The target was a STAS/SEC14 domain-containing protein from Flavobacteriaceae, possibly a single domain of it. Its site was a mostly helical surface with adjoining loops, and the binder was a nanobody (VHH).

Target sequence: MPYTLDHRVLPKYLEVHIKGNIVPGKELKEAMERWSEVAQLCKVKERNLILVFMDLEGRHSTSSKFNLVDTASTYGWQPDYKLSIVVKNEEQYQHLSFTETVMNNLGYEMKLFLSKREAKKWLFD

Starting nanobody: EVQLLESGGGEVQPGGSLRLSCAASGFTGEQIASSWYRQAPGKQREWVSVIFADGLTFYAESVKGRFTISRDNAKNTLYLQMSSLRAEDTAVYYCAKVYMFRIGGRRVLIKYWGQGTLVTVKP

Folding the sequences together gives this model.
Amino acid sequence: MPYTLDHRVLPKYLEVHIKGNIVPGKELKEAMERWSEVAQLCKVKERNLILVFMDLEGRHSTSSKFNLVDTASTYGWQPDYKLSIVVKNEEQYQHLSFTETVMNNLGYEMKLFLSKREAKKWLFD
Amino acid sequence: EVQLLESGGGEVQPGGSLRLSCAASGFTGEQIASSWYRQAPGKQREWVSVIFADGLTFYAESVKGRFTISRDNAKNTLYLQMSSLRAEDTAVYYCAKVYMFRIGGRRVLIKYWGQGTLVTVKP
Repeated sequence: MPYTLDHRVLPKYLEVHIKGNIVPGKELKEAMERWSEVAQLCKVKERNLILVFMDLEGRHSTSSKFNLVDTASTYGWQPDYKLSIVVKNEEQYQHLSFTETVMNNLGYEMKLFLSKREAKKWLFD
Repeated sequence: EVQLLESGGGEVQPGGSLRLSCAASGFTGEQIASSWYRQAPGKQREWVSVIFADGLTFYAESVKGRFTISRDNAKNTLYLQMSSLRAEDTAVYYCAKVYMFRIGGRRVLIKYWGQGTLVTVKP
């Protein structure tokens, strides 16, 4: 597996840890698989607040990022999910800012943070 | 009921230009995104460009710098100006619009599709 996805189900939210590499040529397929797994967990465990710690090396194309968000409903992502993402550094923050913009413009709640504390504060606000 | 009708397709030589139009009628709900997609023979439909309600635009890497998305809100018309056309741009081009509705306090997104207009770039 080029990445790992681990989770904990907590009383108020789902906590997810994603670590690994983005594989060229598979970036959209693997991203859809990751977020489909998260959406399935949200459905089964009845959680709609999600805190993700994301540490993926590599880049997505603009088309992959747009297509991922554009097709979100097909893999079970719901508009009432609130997604707070802690990224490792400023570079990863900037890399994901396009996805944040597209998510919010399409009516999904998502926000990026460099700090776990700020990410949790926003998620429960 | 929203209806979307594309026009402006046709045959063009490599390096040429075309402007596609997508006339929209029957608006309900809040319009949040307008997009162009294309489908070449034997391939999956792929995203080309989007313009959001706030005016932000984005492009697929394969068309950036050659295609320009725009809109005229007074005419309810979406445009795609295509230039420097290549054989690989041959496809049926579709417009799509996303509307948001509030039903029982929940947000519902509905995407509407046009019927498509064929663009053929000669070899």

The site comprised target T62, S63, F66, N67, D70, F98, T101, V102, N105 and L106 in helices, and P79, G107 and Y108 in loops. Numbering is sequential along each chain rather than by an antibody scheme, and mutations always refer to the binder. All structures and binding effects here were predicted by computation, and none was measured.

At the start, the binder's framework placed W47 against target T62, S63 and F66, while its E61 hydrogen-bonded to target T62 and S63. Binder Y37 and K111 met target D70 with a hydrogen bond and a salt bridge, respectively. CDR2 lay across the helices, CDR1 touched target L106, and CDR3 reached the loops.

Step 1 was R106K+R107N in CDR3, where binder R106 had grazed target D80 and binder R107 had rested on target G107. The pair was predicted to impair binding, so the starting design remained the template, the best design so far. The lysine found no lasting partner, and the asparagine only brushed target P79. The shorter side chains may have lacked the reach for these loops.

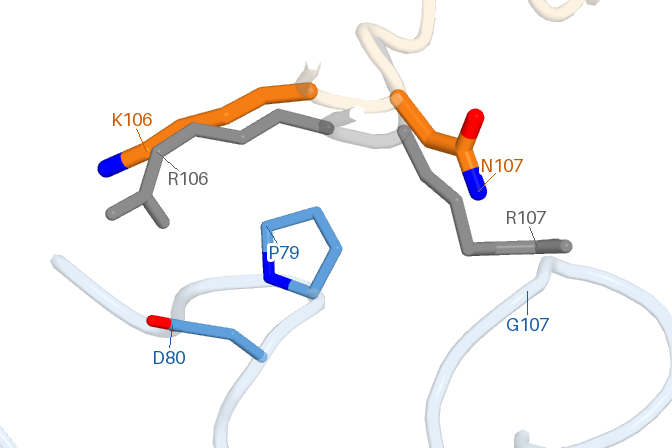
R106K+R107N near target P79, D80 and G107, with old side chains in gray, new ones in orange and target residues in blue. Each close-up shows one of several predicted models, with close polar atoms joined by dashes; some don't hold up in repeat predictions, and the text doesn't count them.

Step 2 combined F58W+L109M. Binder F58 in CDR2 had lain against target F98 and T101, and binder L109 in CDR3 against target Y108. Predicted binding was impaired. The tryptophan kept target F98 but lost T101, while the methionine touched target L106 and Y108. The larger ring may have fitted the helix less well, although either mutation could have been responsible.

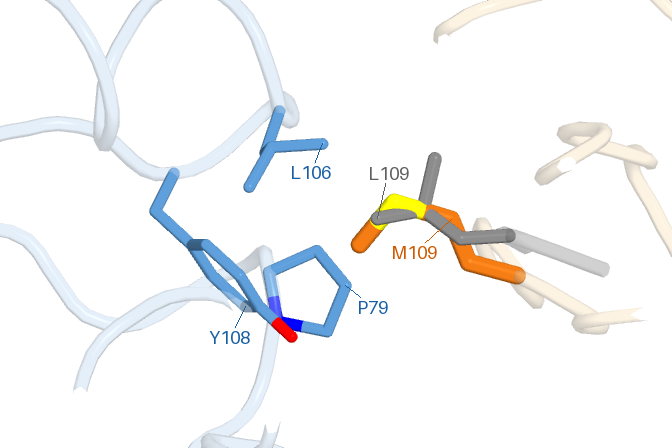
L109M with target P79, L106 and Y108.

Step 3, F52Q, replaced a CDR2 ring that had covered target V102, N105 and L106. It was predicted to impair binding severely. No reliable arrangement of the complex emerged, so the new contacts were unknown. A polar amide was probably a poor substitute for a phenyl ring on this largely nonpolar patch.

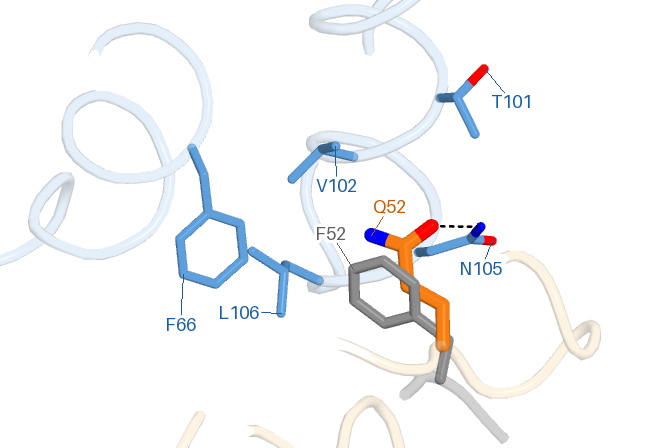
F52Q with target F66, T101, V102, N105 and L106.

In step 4, R106E+R107N changed the arginines that had skimmed target D80 and leaned on target G107. The prediction was a large impairment of binding, and the nanobody could not be placed with confidence. This variant differed from that of step 1 only in having glutamate instead of lysine at binder position 106, which suggested repulsion from the acidic target D80.

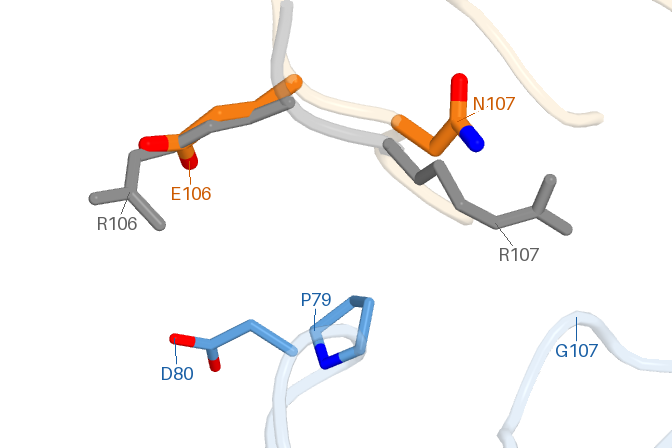
R106E+R107N with target P79, D80 and G107.

Step 5 tried F52M on the ring that contacted target V102, N105 and L106. This was predicted to impair binding, though less than glutamine had. The methionine retained only target N105. It preserved the nonpolar character of the position, but a flexible chain probably could not replace the broad, rigid face of a ring.

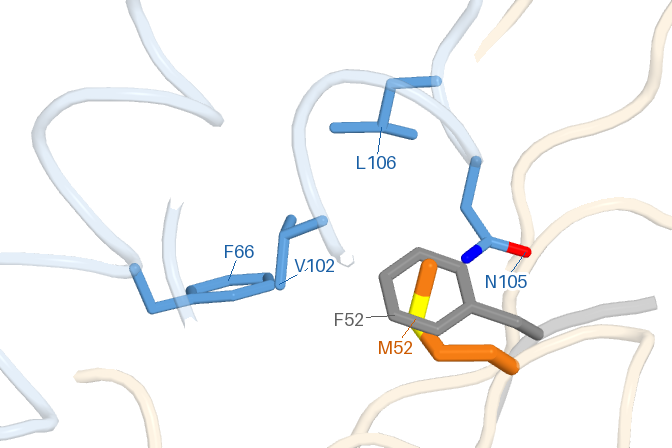
F52M beside target F66, V102, N105 and L106.

Step 6 made I32S in CDR1, where the isoleucine had sat against target L106. The mutation was predicted to improve binding and entered the template. Serine touched the same leucine, so that contact did not explain the gain. In the new template, binder R106 formed a salt bridge with target D80, and binder R107 hydrogen-bonded to the backbone of target P79 and G107.

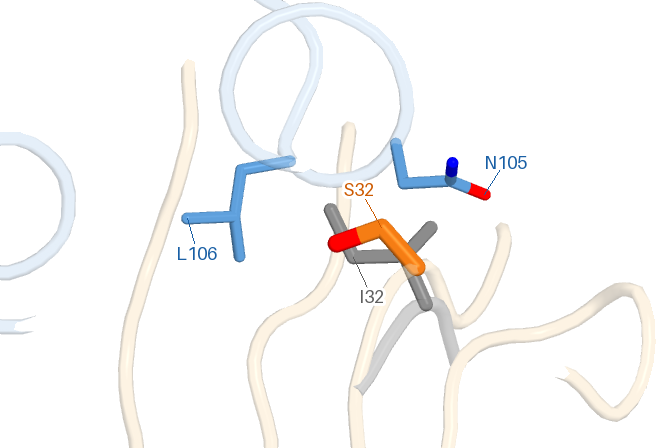
I32S beside target N105 and L106.

Step 7 introduced V50W+L109F. Binder V50 in CDR2 had contacted target F66, and binder L109 had lain among target P79, L106 and Y108. Together they were predicted to impair binding. The tryptophan reached target F66 and L106, the phenylalanine met target L106 and G107, and the nanobody shifted. Binder S32 gained hydrogen bonds to target N105 but left L106, binder F52 traded target L106 for T101, and binder F58 lost T101. The added bulk seemed to displace the existing packing.

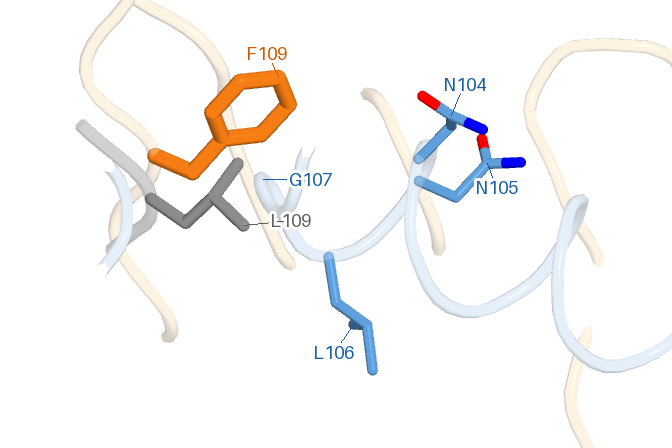
L109F with target N104, N105, L106 and G107, the old binder superimposed on the new pose.

Step 8 was A33W+F58W. Binder A33 in CDR1 had made only glancing contact with target L106, while binder F58 had covered target F98 and T101. Predicted binding suffered heavily. Binder W33 spread over target F66, D70, V102 and L106, and binder W58 met target T62 and F98. Binder S32 and F52 both lost target L106, and the salt bridge to target D80 disappeared. W33 may have crowded out its neighbors, but its effect was not isolated.

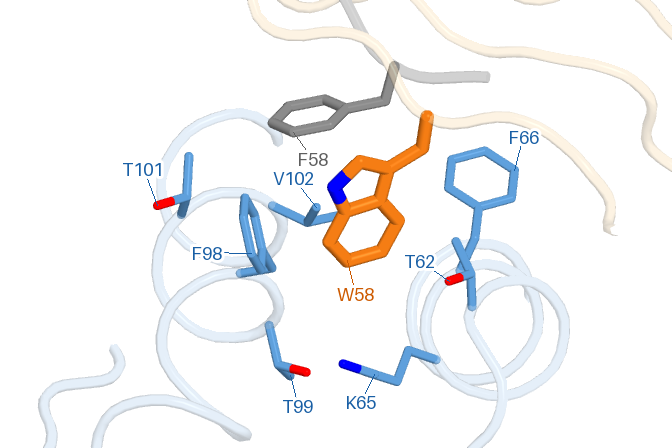
F58W among target T62, K65, F66, F98, T99, T101 and V102.

In step 9, F58H put a smaller, more polar ring in place of the one on target F98 and T101. Predicted binding was essentially unchanged, and the template kept phenylalanine. Histidine held on to target F98 alone. Binder S32 gained a hydrogen bond to the backbone of target N105, perhaps offsetting the loss of the D80 salt bridge and of the contacts from binder S32 and F52 to target L106.

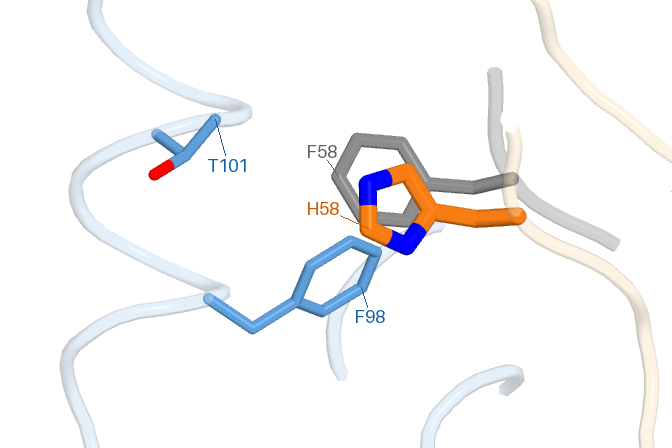
F58H beside target F98 and T101.

Step 10, S32V, replaced the serine lying against target L106. It made no appreciable difference to predicted binding and was not kept. Valine touched the same leucine, although binder L109 no longer did, and the salt bridge to target D80 was lost. The position apparently accepted a small side chain whether polar or not.

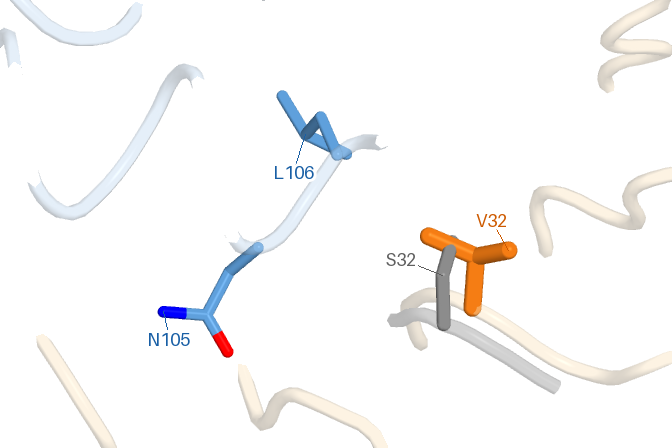
S32V beside target N105 and L106.

Step 11 joined S32W+L56V, changing the serine on target L106 and a CDR2 leucine that had just reached target T101. The combination was predicted to impair binding. The tryptophan covered target N105, L106 and G107, while the valine had no stable contact. Binder R106, R107 and L109 lost their links to target D80, P79 and L106, respectively, so the large ring may have made its contacts at the expense of CDR3.

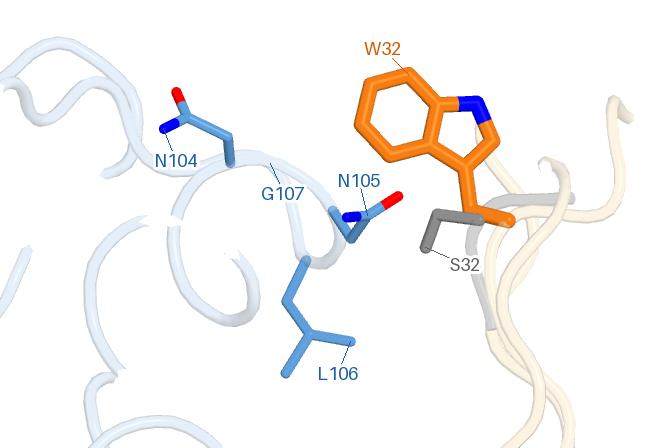
S32W with target N104, N105, L106 and G107.

Step 12 made R107Y, replacing the arginine hydrogen-bonded to the backbone of target P79 and G107. Impaired binding was predicted. Tyrosine made no persistent contact, binder S32 and F52 came away from target L106, and the salt bridge to target D80 broke. Backbone carbonyls suit a flexible, positively charged donor, a role that a stiff phenol probably could not fill here.

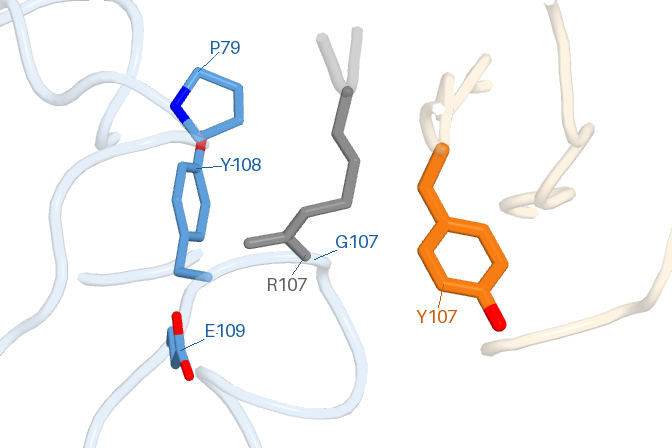
R107Y with target P79, G107, Y108 and E109.

Step 13, S32L+R107K, changed both the serine on target L106 and the arginine bonded to the backbone of target P79 and G107. The pair was predicted to improve binding, and both mutations were carried forward. Leucine lay against target L106, while lysine kept the bond to target G107 and rested along P79. The D80 salt bridge and the contact of binder L109 with target L106 were lost, so neither appeared essential. Better nonpolar packing at either position could have accounted for the gain.

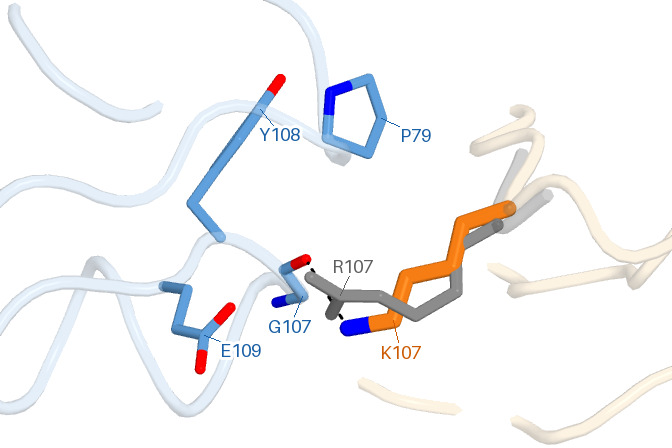
R107K with target P79, G107, Y108 and E109.

Step 14 was D54N+F101Y. Binder D54 in CDR2 had scarcely reached target N105, and binder F101 in CDR3 had no regular target partner. Predicted binding improved, and this variant became the template. The asparagine hydrogen-bonded to target N105, the tyrosine still made no lasting contact, and binder L109 gained target G107. An amide can donate as well as accept hydrogen bonds, which offered a plausible reason, though an indirect contribution from the tyrosine could not be excluded.

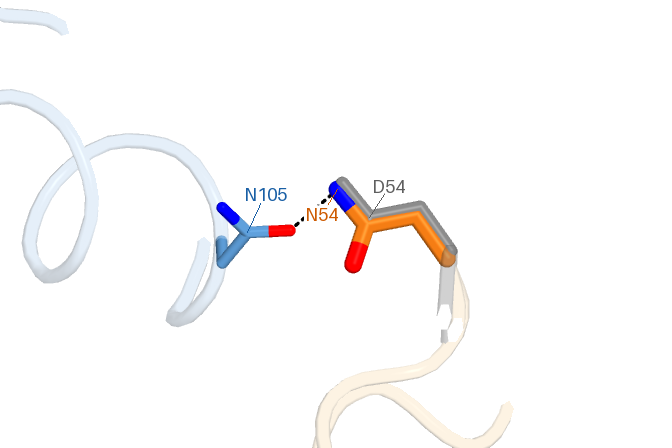
D54N beside target N105.

Step 15 applied F52M+Y59M in CDR2, where the phenylalanine had covered target V102, N105 and L106 and the tyrosine had brushed target T62. These mutations were predicted to impair binding. Both methionines kept their predecessors' partners, but binder V98 lost target L106. Taken with step 5, this suggested that the shape of the ring at position 52 mattered beyond which residues it reached, although Y59M may have contributed.

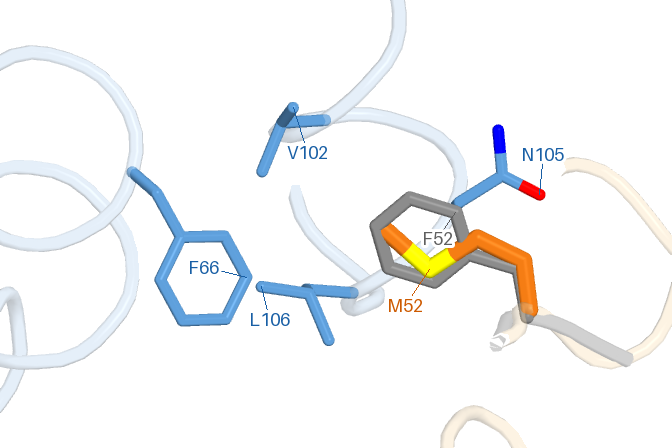
F52M with target F66, V102, N105 and L106.

In step 16, L32Y+F52Y replaced two binder residues that shared target L106, with F52 also on target V102 and N105. The change was predicted to impair binding greatly. Binder Y32 touched target L106 and G107, whereas binder Y52 kept V102 and N105 but lost L106. Binder L109 also lost target G107. The extra bulk and hydroxyl groups may have been hard to accommodate around the target leucine.

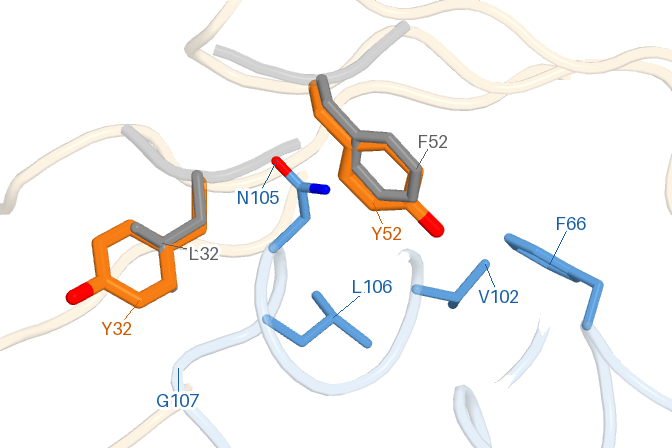
L32Y+F52Y with target F66, V102, N105, L106 and G107.

Step 17 tested A33W+V98M. Binder A33 had lightly touched target L106, and binder V98 in CDR3 had sat against it. A steep loss of binding was predicted. The tryptophan contacted target F66, D70 and L106, and the methionine stayed on L106, but binder F52, N54 and K107 lost their links to target L106, N105 and P79, respectively. As in step 8, crowding by W33 was a likely cause, though it was never tried alone.

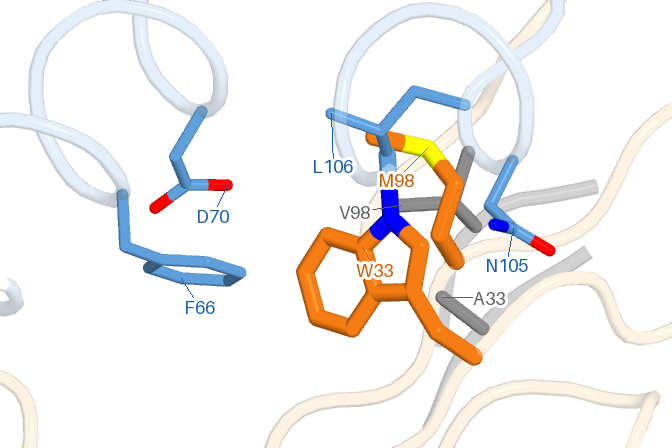
A33W+V98M with target F66, D70, N105 and L106.

The best design overall was the template from step 14, which carried I32L+D54N+F101Y+R107K relative to the start. Together these mutations were predicted to improve binding by a large margin, and the interface was modelled with confidence.

Final nanobody: EVQLLESGGGEVQPGGSLRLSCAASGFTGEQLASSWYRQAPGKQREWVSVIFANGLTFYAESVKGRFTISRDNAKNTLYLQMSSLRAEDTAVYYCAKVYMYRIGGRKVLIKYWGQGTLVTVKP

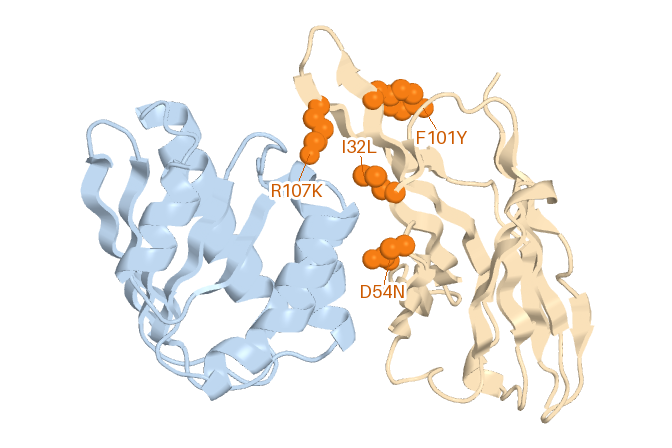
The final complex, with the target in pale blue, the binder in pale orange and the side chains that differ from the start as orange spheres.

The predictions favored a nonpolar surface fitted to the target's helices. Binder F52 on target V102, N105 and L106 had the clearest support, since every variant that replaced it fared worse. Binder L32 and V98 supplied aliphatic packing on target L106, with serine and valine also tolerated at position 32. Binder F58 covered target F98 and T101, and histidine did about as well at that position. Binder W47 and V50 lay on target F66, and binder Y37 and K111 paired with target D70, although none of these was varied alone.

Around that surface, the predictions favored an amide at binder position 54 facing target N105, a long, positively charged side chain at binder position 107 for target P79 and G107, and leucine at binder position 109 against target Y108. They disfavored an acidic residue near target D80 and uncharged replacements at binder position 107. They also went against every paired mutation that put tryptophan at binder position 32, 33, 50 or 58, or tyrosine at 32 and 52, where the added bulk came with the loss of existing contacts.